Target, a DUF1934 domain-containing protein from Listeriaceae: MSNKEKTPVQLRLRTISKQEMEEECTEMAASGVFYLDHTTGSRYLHYEEEQEAGVIRTVLKITDQEVLLMRSGAVNMRMHFFRERKRSTISVDYGAGKLMMESELLNIEEAYVQDEVFSGKIEFQYELLDRGVNIGLFDVSMILEEDKE

Starting minibinder: MKKIKRYNDDTFYIEILAVYIFYARKYKKNPNDKKVKEIVEELEEALKEFRKGSKKAEELFFKVLKKLK

This is the structural model for those sequences.
């Protein structure tokens, strides 16, 4: 029984960040791969970006219990969220040191459609904390469309 | 709402912010440390450029990372 089928996708990512009475909206596009592991139920999104210092690779893993984001490049970052409302950790390894921040996932919604082509939507909200004080709120929206070319 | 296009994932912003918070605390504990002051000022500029959607944010941040290694 096949339990993995990888789908090439075009990703459109939009984030709204709110800090100190300021709000920013940013958008990015990337090529990536989406797949569902039917054995575990895990959903995976892999995508790459180019930076001046090289290629940055991101892996997002979503399960019924957690959301894990790992970014590797000039800086390595790991965000480990729990779907239950509880405190989680973001780690940032920037070469000269490793920093830890607190965060909390507030909401995640997913929708996937497999007709003639695959499409998907992943939306989540998290807050960033410094010593227990909220220092930012982030709304992330990812739109996935199958890349048939 | 105006959209700012950028070539980096938003998680790049979290990377800059984490390093900034660490060095800003270090500067607050010792405001006479000129090396740390310079790092904090450069990171503030990188955050300012990021909020504008400028590619300079990436250049400034990586310049700071080189100084720290």
């Amino acid at each position: 029984m096949s339990n993995k089928e990888k789908t090439p996708v075009q990703l459109r990512l939009r984030t709204i960040s709110k800090q100190e009475m300021e709000e920013e909206c940013t958008e990015m596009a990337a090529s990536g791969v989406f797949y569902l592991d039917h054995t575990t139920g895990s959903r995976y999104l892999h995508y790459e970006e180019e930076q001046e210092a090289g290629v940055i690779r991101t892996v997002l893993k979503i399960t019924d219990q957690e959301v894990l984001l790992m970014r590797s490049g000039a800086v390595n970052m790991r965000m480990h969220f729990f779907r239950e409302r509880k405190r989680s950790t973001i780690s940032v390894d920037y070469g000269a040191g490793k920093l830890m921040m607190e965060s909390e996932l507030l909401n995640i919604e997913e929708a996937y459609v497999q007709d003639e082509v695959f499409s998907g939507k992943i939306e989540f909200q998290y807050e960033l904390l410094d010593r227990g004080v909220n220092i930012g709120l982030f709304d992330v929206s990812m739109i996935l469309e199958e890349d048939k070319e | 709402m105006k959209k700012i296009k950028r070539y980096n994932d938003d998680t790049f912003y979290i990377e800059i912010l984490a390093v900034y918070i660490f060095y800003a605390r270090k500067y607050k504990k010792n405001p006479n440390d000129k090396k740390v002051k310079e790092i904090v000022e450069e990171l503030e500029e990188a955050l300012k450029e990021f909020r504008k959607g400028s590619k300079k944010a990436e250049e400034l941040f990586f310049k700071v990372l080189k100084k720290l290694k």

All structures and binding effects described here are computed, not measured.

Trial 1 makes Asp9Asn and Glu15Gln in the binder. Asp9, in the N-terminal loop, and Glu15, in helix 1, both form salt bridges with target Arg71, but Asp9 also lies near the like-charged target Glu49. The variant is predicted to bind better and becomes the working design. Asn9 hydrogen-bonds to Glu49, and Gln15 rests against target Val75 and Val92. Relieving repulsion probably helps, though the two effects cannot be separated.

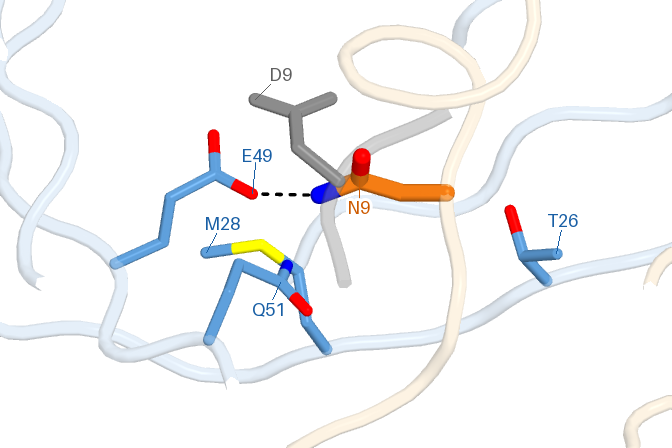
Asp9Asn near target Met28 and Glu49, with the old binder laid onto the new pose, the old side chain gray, the new one orange and target residues blue. Only one of the repeated predictions is pictured each time, with dashes for its possible hydrogen bonds; only those that persist from model to model count as bonds in the text.

Trial 2 combines Asn8Tyr, Val19Thr and Glu58Gln. Asn8 makes a backbone hydrogen bond to target Thr26, Val19 packs against target Tyr94 and Leu99, and Glu58, in helix 3, hydrogen-bonds to the backbone of target Glu52 and Ala53. The set is predicted to be very damaging and is dropped. No reliable pose emerges, so the cost of a hydroxyl in Val19's hydrophobic contact is only one possible explanation.

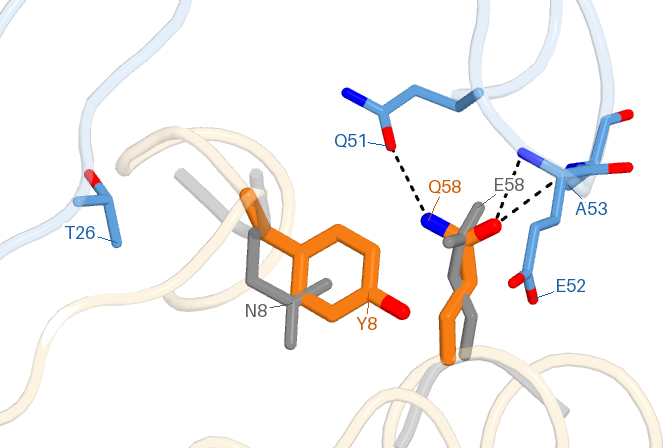
Glu58Gln and Asn8Tyr with target Thr26, Glu52 and Ala53.

Trial 3 tests Arg6Lys and Thr11Asn. Loop residue Arg6 touches target Gln51, while Thr11, in helix 1, hydrogen-bonds to target Glu49 and Arg71 and contacts target Ile56 and Val75. Binding is predicted to be worse, and neither substitution is kept. The model cannot place this binder with confidence, but asparagine may fit poorly where threonine offers both a hydroxyl and a methyl group.

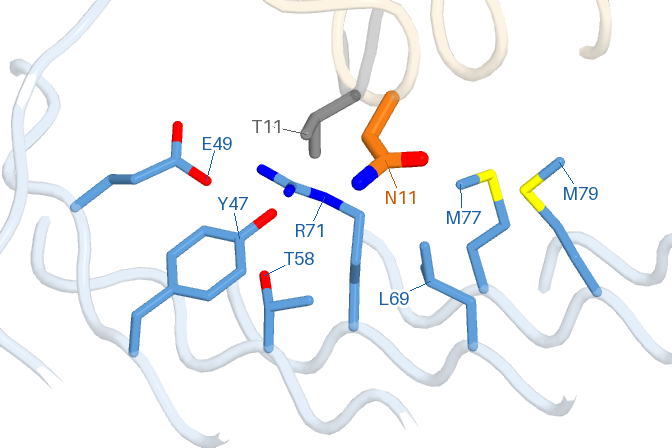
Thr11Asn among target Glu49, Arg71 and Met77.

Trial 4 brings Tyr7Gly, Phe12Thr and Ile21Leu. Tyr7 grazes target Gln51, Phe12 has no consistent partner, and Ile21 only brushes target Met101, Asp130 and Ile135. Together they are predicted to be advantageous and enter the working design. Thr12 hydrogen-bonds to target Arg71, and Leu21 packs against Asp130. Gly7 forms a backbone hydrogen bond with target Glu27, and binder Lys5 pairs likewise with target Cys25 and Glu27. Glycine's flexibility may let the loop settle along this target strand.

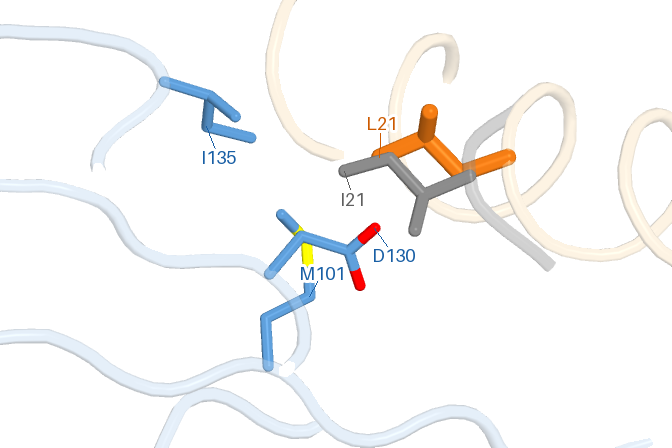
Ile21Leu beside target Met101, Asp130 and Ile135.

Trial 5 changes the same loop with Lys2Met and Asn8Phe. Lys2 has a salt bridge with target Glu23, and Asn8 now makes little contact with target Thr26 and Glu27. The pair is predicted to bind better and is carried forward. Met2 lies across target Ile16, Glu23, Glu24 and Cys25, while Phe8 covers Thr26 and pairs its backbone with Glu27. Broader packing along the strand seems to outweigh the lost salt bridge.

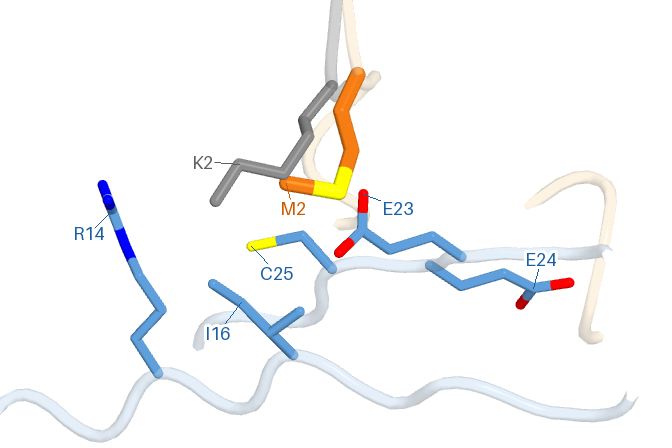
Lys2Met with target Ile16, Glu23, Glu24 and Cys25.

Trial 6 makes Arg6Lys, Phe8Trp and Tyr13Lys. Arg6 now forms a salt bridge with target Glu27, Phe8 covers target Thr26, and Tyr13, in helix 1, hydrogen-bonds to target Gln19 and touches target Phe138. This variant is predicted to bind worse and is set aside. Trp8 preserves the old contacts, but Lys6 hardly reaches Glu27. Lys13 keeps the Gln19 bond and gains a salt bridge with target Glu24 while losing the ring's packing. The shorter reach at 6 or the missing ring at 13 could be responsible.

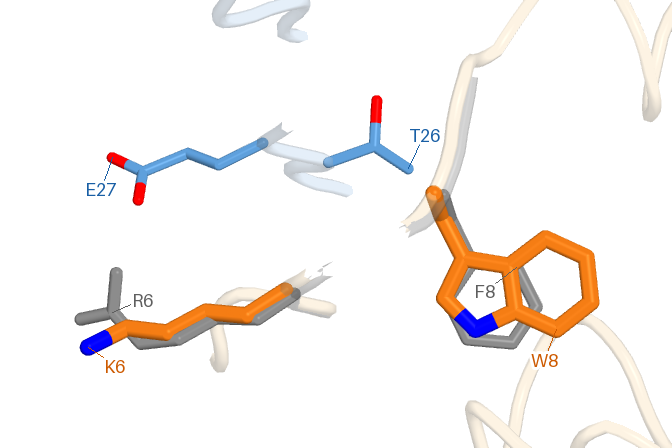
Phe8Trp and Arg6Lys beside target Thr26 and Glu27.

Trial 7 pairs Met2Tyr with Phe22Met. Met2 spans target Ile16 and Glu23 through Cys25, and Phe22, in helix 1, sits against target Leu99. The change is predicted to be highly damaging, so the working design stands. Tyr2 retains only Glu23, suggesting that a rigid ring cannot follow the surface as methionine does. Met22 touches target Tyr94 as well as Leu99, but binder Tyr23 loses its hydrogen bond to Tyr94.

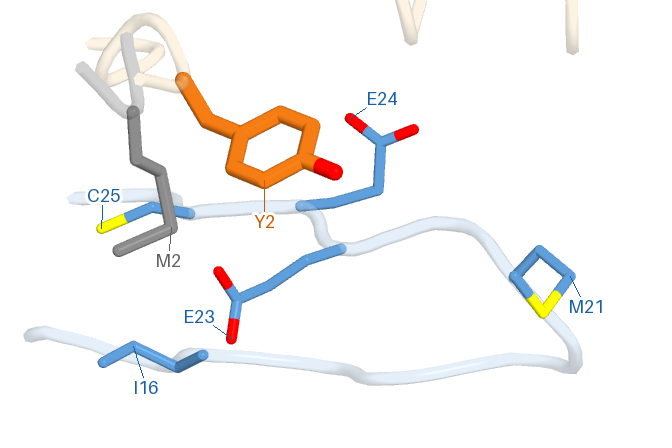
Met2Tyr near target Ile16, Glu23 and Cys25.

Trial 8 introduces Thr11Ile and Leu65Tyr. Thr11 hydrogen-bonds to target Arg71 and touches target Met77, while Leu65, in helix 3, leans on target Tyr94. The variant is predicted to bind far worse and is discarded. Ile11 adds contact with target Leu69 but cannot make the hydrogen bond. Tyr65 reaches target Val75 and the Asp93 backbone, yet binder Tyr23 and Glu58 lose their bonds to target Tyr94 and Gln51. The extra bulk may displace neighboring contacts.

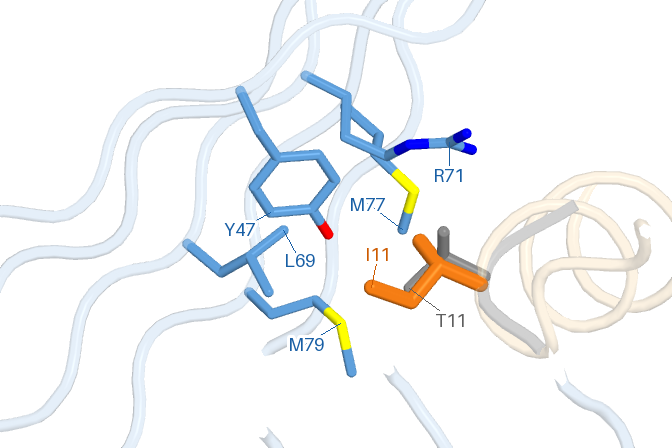
Thr11Ile among target Leu69, Arg71 and Met77.

Trial 9 applies Leu21Ala and Phe22Leu to helix 1, where Leu21 contacts target Asp130 and Phe22 contacts target Leu99. Much worse binding is predicted, and both are left behind. The new residues keep those partners, and Leu22 adds target Tyr94, so the local contacts explain little. Smaller side chains may fill the space less well, and farther away binder Phe8 and Thr12 lose their hydrogen bonds to the target.

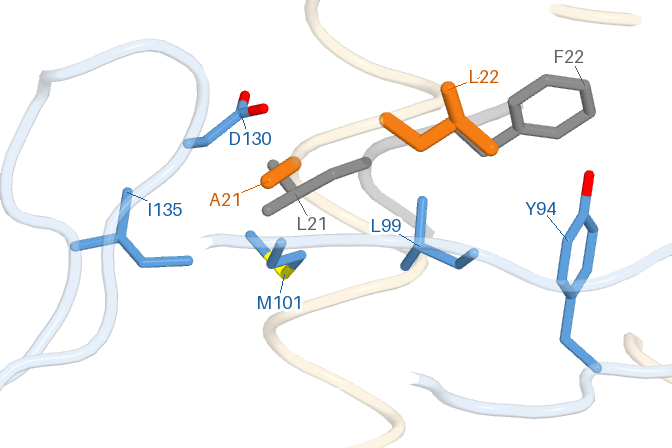
Leu21Ala and Phe22Leu with target Tyr94, Leu99 and Asp130.

Trial 10 tests Lys5Glu and Gln15Met. Lys5 pairs its backbone with target Cys25 and Glu27 and forms a salt bridge with target Glu24. Gln15 packs against target Val75, Met77 and Val92. The combination is predicted to be severely damaging and is not retained. Met15 keeps the same partners, whereas Glu5 loses both the salt bridge and the backbone pairing, and binder Met2 and Arg6 lose contacts too. The acidic strand probably repels the new carboxylate, loosening the loop.

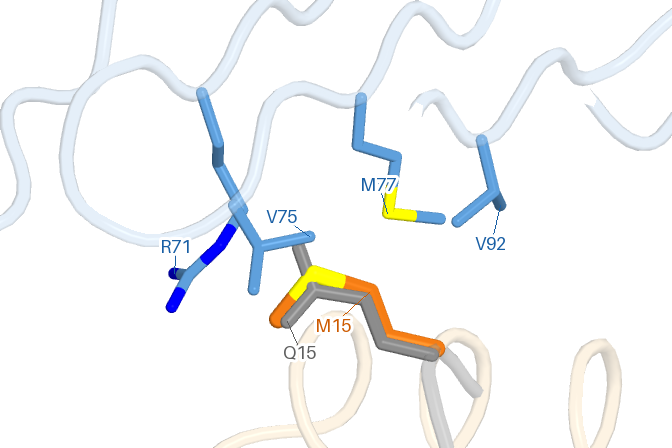
Gln15Met with target Val75, Met77 and Val92.

Trial 11 makes Asn9Met, Asp10Ser and Thr11Glu where the loop enters helix 1. Asn9 hydrogen-bonds to target Glu49, Asp10 to target Thr15 and Tyr126, and Thr11 to target Arg71. This design is predicted to bind much worse and goes no further. Met9 adds packing against target Leu13 and Tyr47 but gives up the Glu49 bond, Ser10 keeps the bond to Thr15 but not Tyr126, and Glu11 touches Arg71 without a salt bridge. Added packing apparently cannot replace these polar contacts.

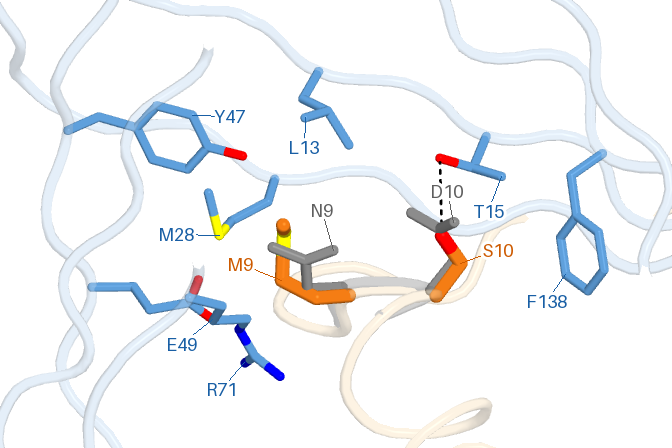
Asn9Met and Asp10Ser near target Leu13, Thr15, Tyr47 and Glu49.

Trial 12 comprises Thr11Asp, Ile14Asp and Leu68Glu. Thr11 contacts target Arg71 and Met77, Ile14 in helix 1 nestles among target Met77, Tyr126, Leu128 and Phe138, and Leu68 in helix 3 touches target Tyr94. These are predicted to be very damaging and are rejected. The binding mode becomes uncertain. Burying a charge in the hydrophobic site around position 14 is a plausible cause, though any of the three may contribute.

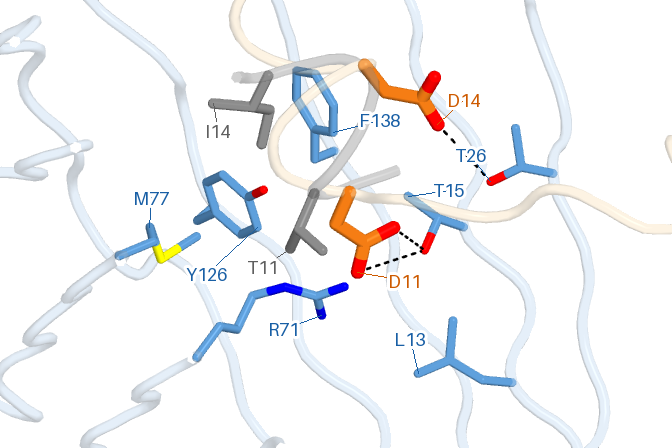
Ile14Asp and Thr11Asp with target Arg71, Met77, Tyr126 and Phe138.

Trial 13 combines Gln15Leu and Leu65Phe. Gln15 lies against target Val75, Met77 and Val92, and Leu65 against target Tyr94. Predicted binding is far worse, leaving the working design unchanged. Leu15 keeps only Val92, and Phe65 gains no new partner. Branched leucine may fit less well than glutamine, and position 65 may lack room for a ring, which would also fit the tyrosine result.

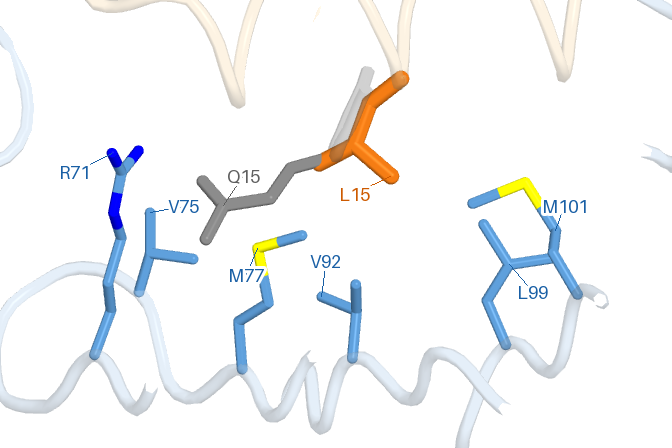
Gln15Leu near target Val75, Met77 and Val92.

Trial 14 makes Tyr13Gln and Leu21Ser. Tyr13 contacts target Gln19 and Phe138, and Leu21 packs against target Asp130. The variant is predicted to bind worse and is not adopted. Gln13 trades the Gln19 hydrogen bond for one to target Ser17, and Ser21 hydrogen-bonds to Asp130. As in the earlier trials at these positions, lost side-chain bulk may matter more than any new polar contact.

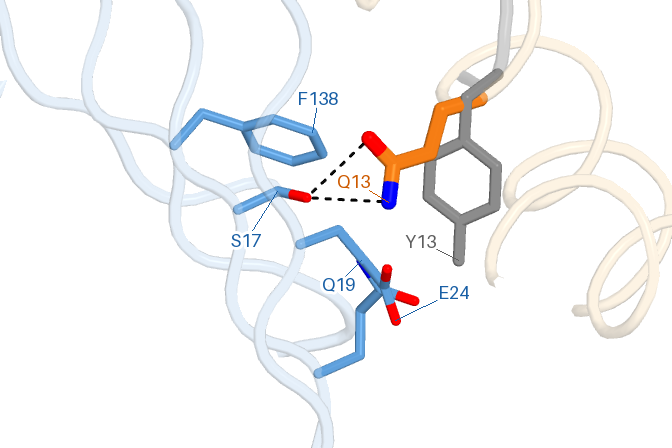
Tyr13Gln with target Ser17, Gln19 and Phe138.

Trial 15 brings Lys5Ser, Arg25Tyr and Phe50Val. Lys5 and Arg25 form salt bridges with target Glu24 and Asp130 respectively, though Arg25 also lies near the like-charged target Arg131. Phe50, in helix 2, packs against target Thr26. The trio is predicted to be strongly damaging and is dropped. Ser5 keeps the backbone pairing and Tyr25 rests on Arg131, but both salt bridges vanish, and Val50 no longer reaches Thr26. These losses probably add up.

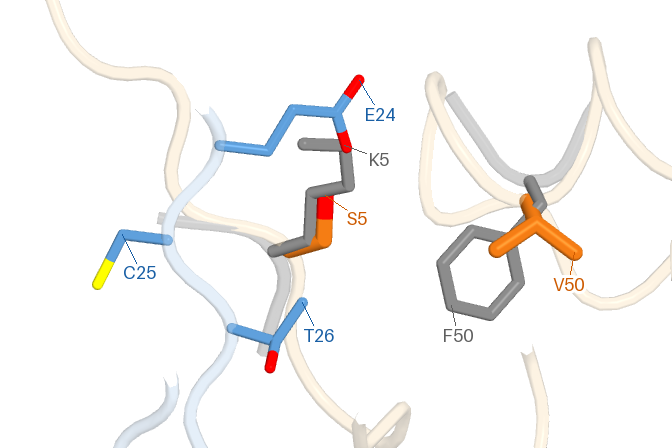
Lys5Ser and Phe50Val beside target Glu24, Cys25 and Thr26.

Trial 16 pairs Asp10Ala with Glu59Lys. Asp10 hydrogen-bonds to target Thr15 and Tyr126 and touches target Phe138, while Glu59, in helix 3, sits against the like-charged target Glu52. The result is predicted to bind better and becomes the working design. Lys59 forms a salt bridge with Glu52, and Ala10 packs against Thr15 while its backbone hydrogen-bonds to target Thr26. Turning repulsion into attraction likely helps, as may removing a partly buried charge. Asp10's hydrogen bonds appear dispensable, as does binder Thr11's bond to target Arg71, which is lost as binder Gln15 gains one.

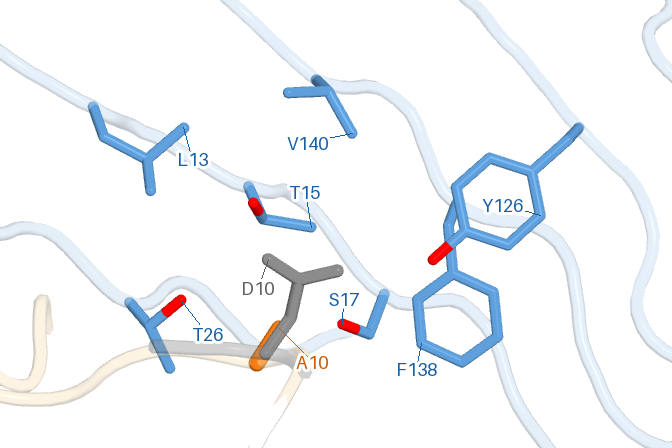
Asp10Ala among target Thr15, Thr26, Tyr126 and Phe138.

The best design overall combines trials 1, 4, 5 and 16 and is predicted, with a confident interface, to bind far better than the start: MMKIKRGFNATTYIQILAVYLFYARKYKKNPNDKKVKEIVEELEEALKEFRKGSKKAEKLFFKVLKKLK

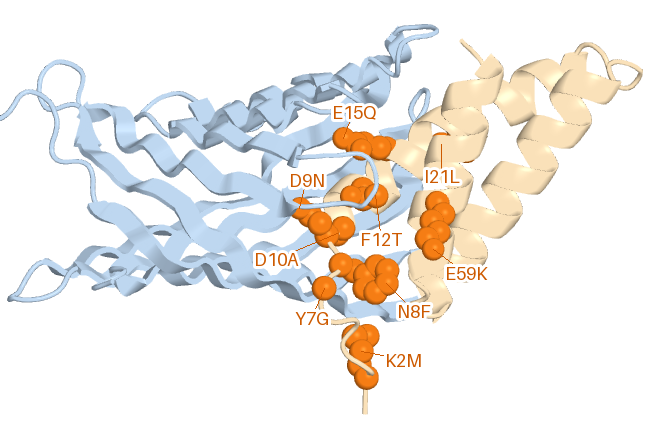
The final complex, with the target pale blue, the binder pale orange and side chains that differ from the start as orange spheres.

The predictions favor a binder whose N-terminal loop pairs its backbone with the target strand at Cys25 and Glu27. That loop does best with flexible methionine at 2, positive Lys5 and Arg6 facing the strand's glutamates, glycine at 7 and phenylalanine at 8. Around target Glu49 and Arg71, they favor neutral polar residues in binder Asn9, Thr11, Thr12 and Gln15, alongside a small Ala10.

Helix 1 supplies the modelled hydrophobic center: binder Ile14 meets target Met77, Tyr126, Leu128 and Phe138, Ala18 meets target Val92 and Met101, and Val19, Phe22 and Tyr23 cover target Tyr94 and Leu99. The binder's bulky Tyr13, Leu21 and Phe50 and its leucines at 65 and 68 are also favored, as are Arg25 opposite target Asp130 and Lys59 opposite target Glu52.

The predictions argue against acidic residues beside the target's glutamates or in its hydrophobic site, replacing binder Thr11, shrinking positions 21 and 22, and aromatic rings at 2 or 65. Because every trial changes several residues, these preferences are better supported in combination than individually.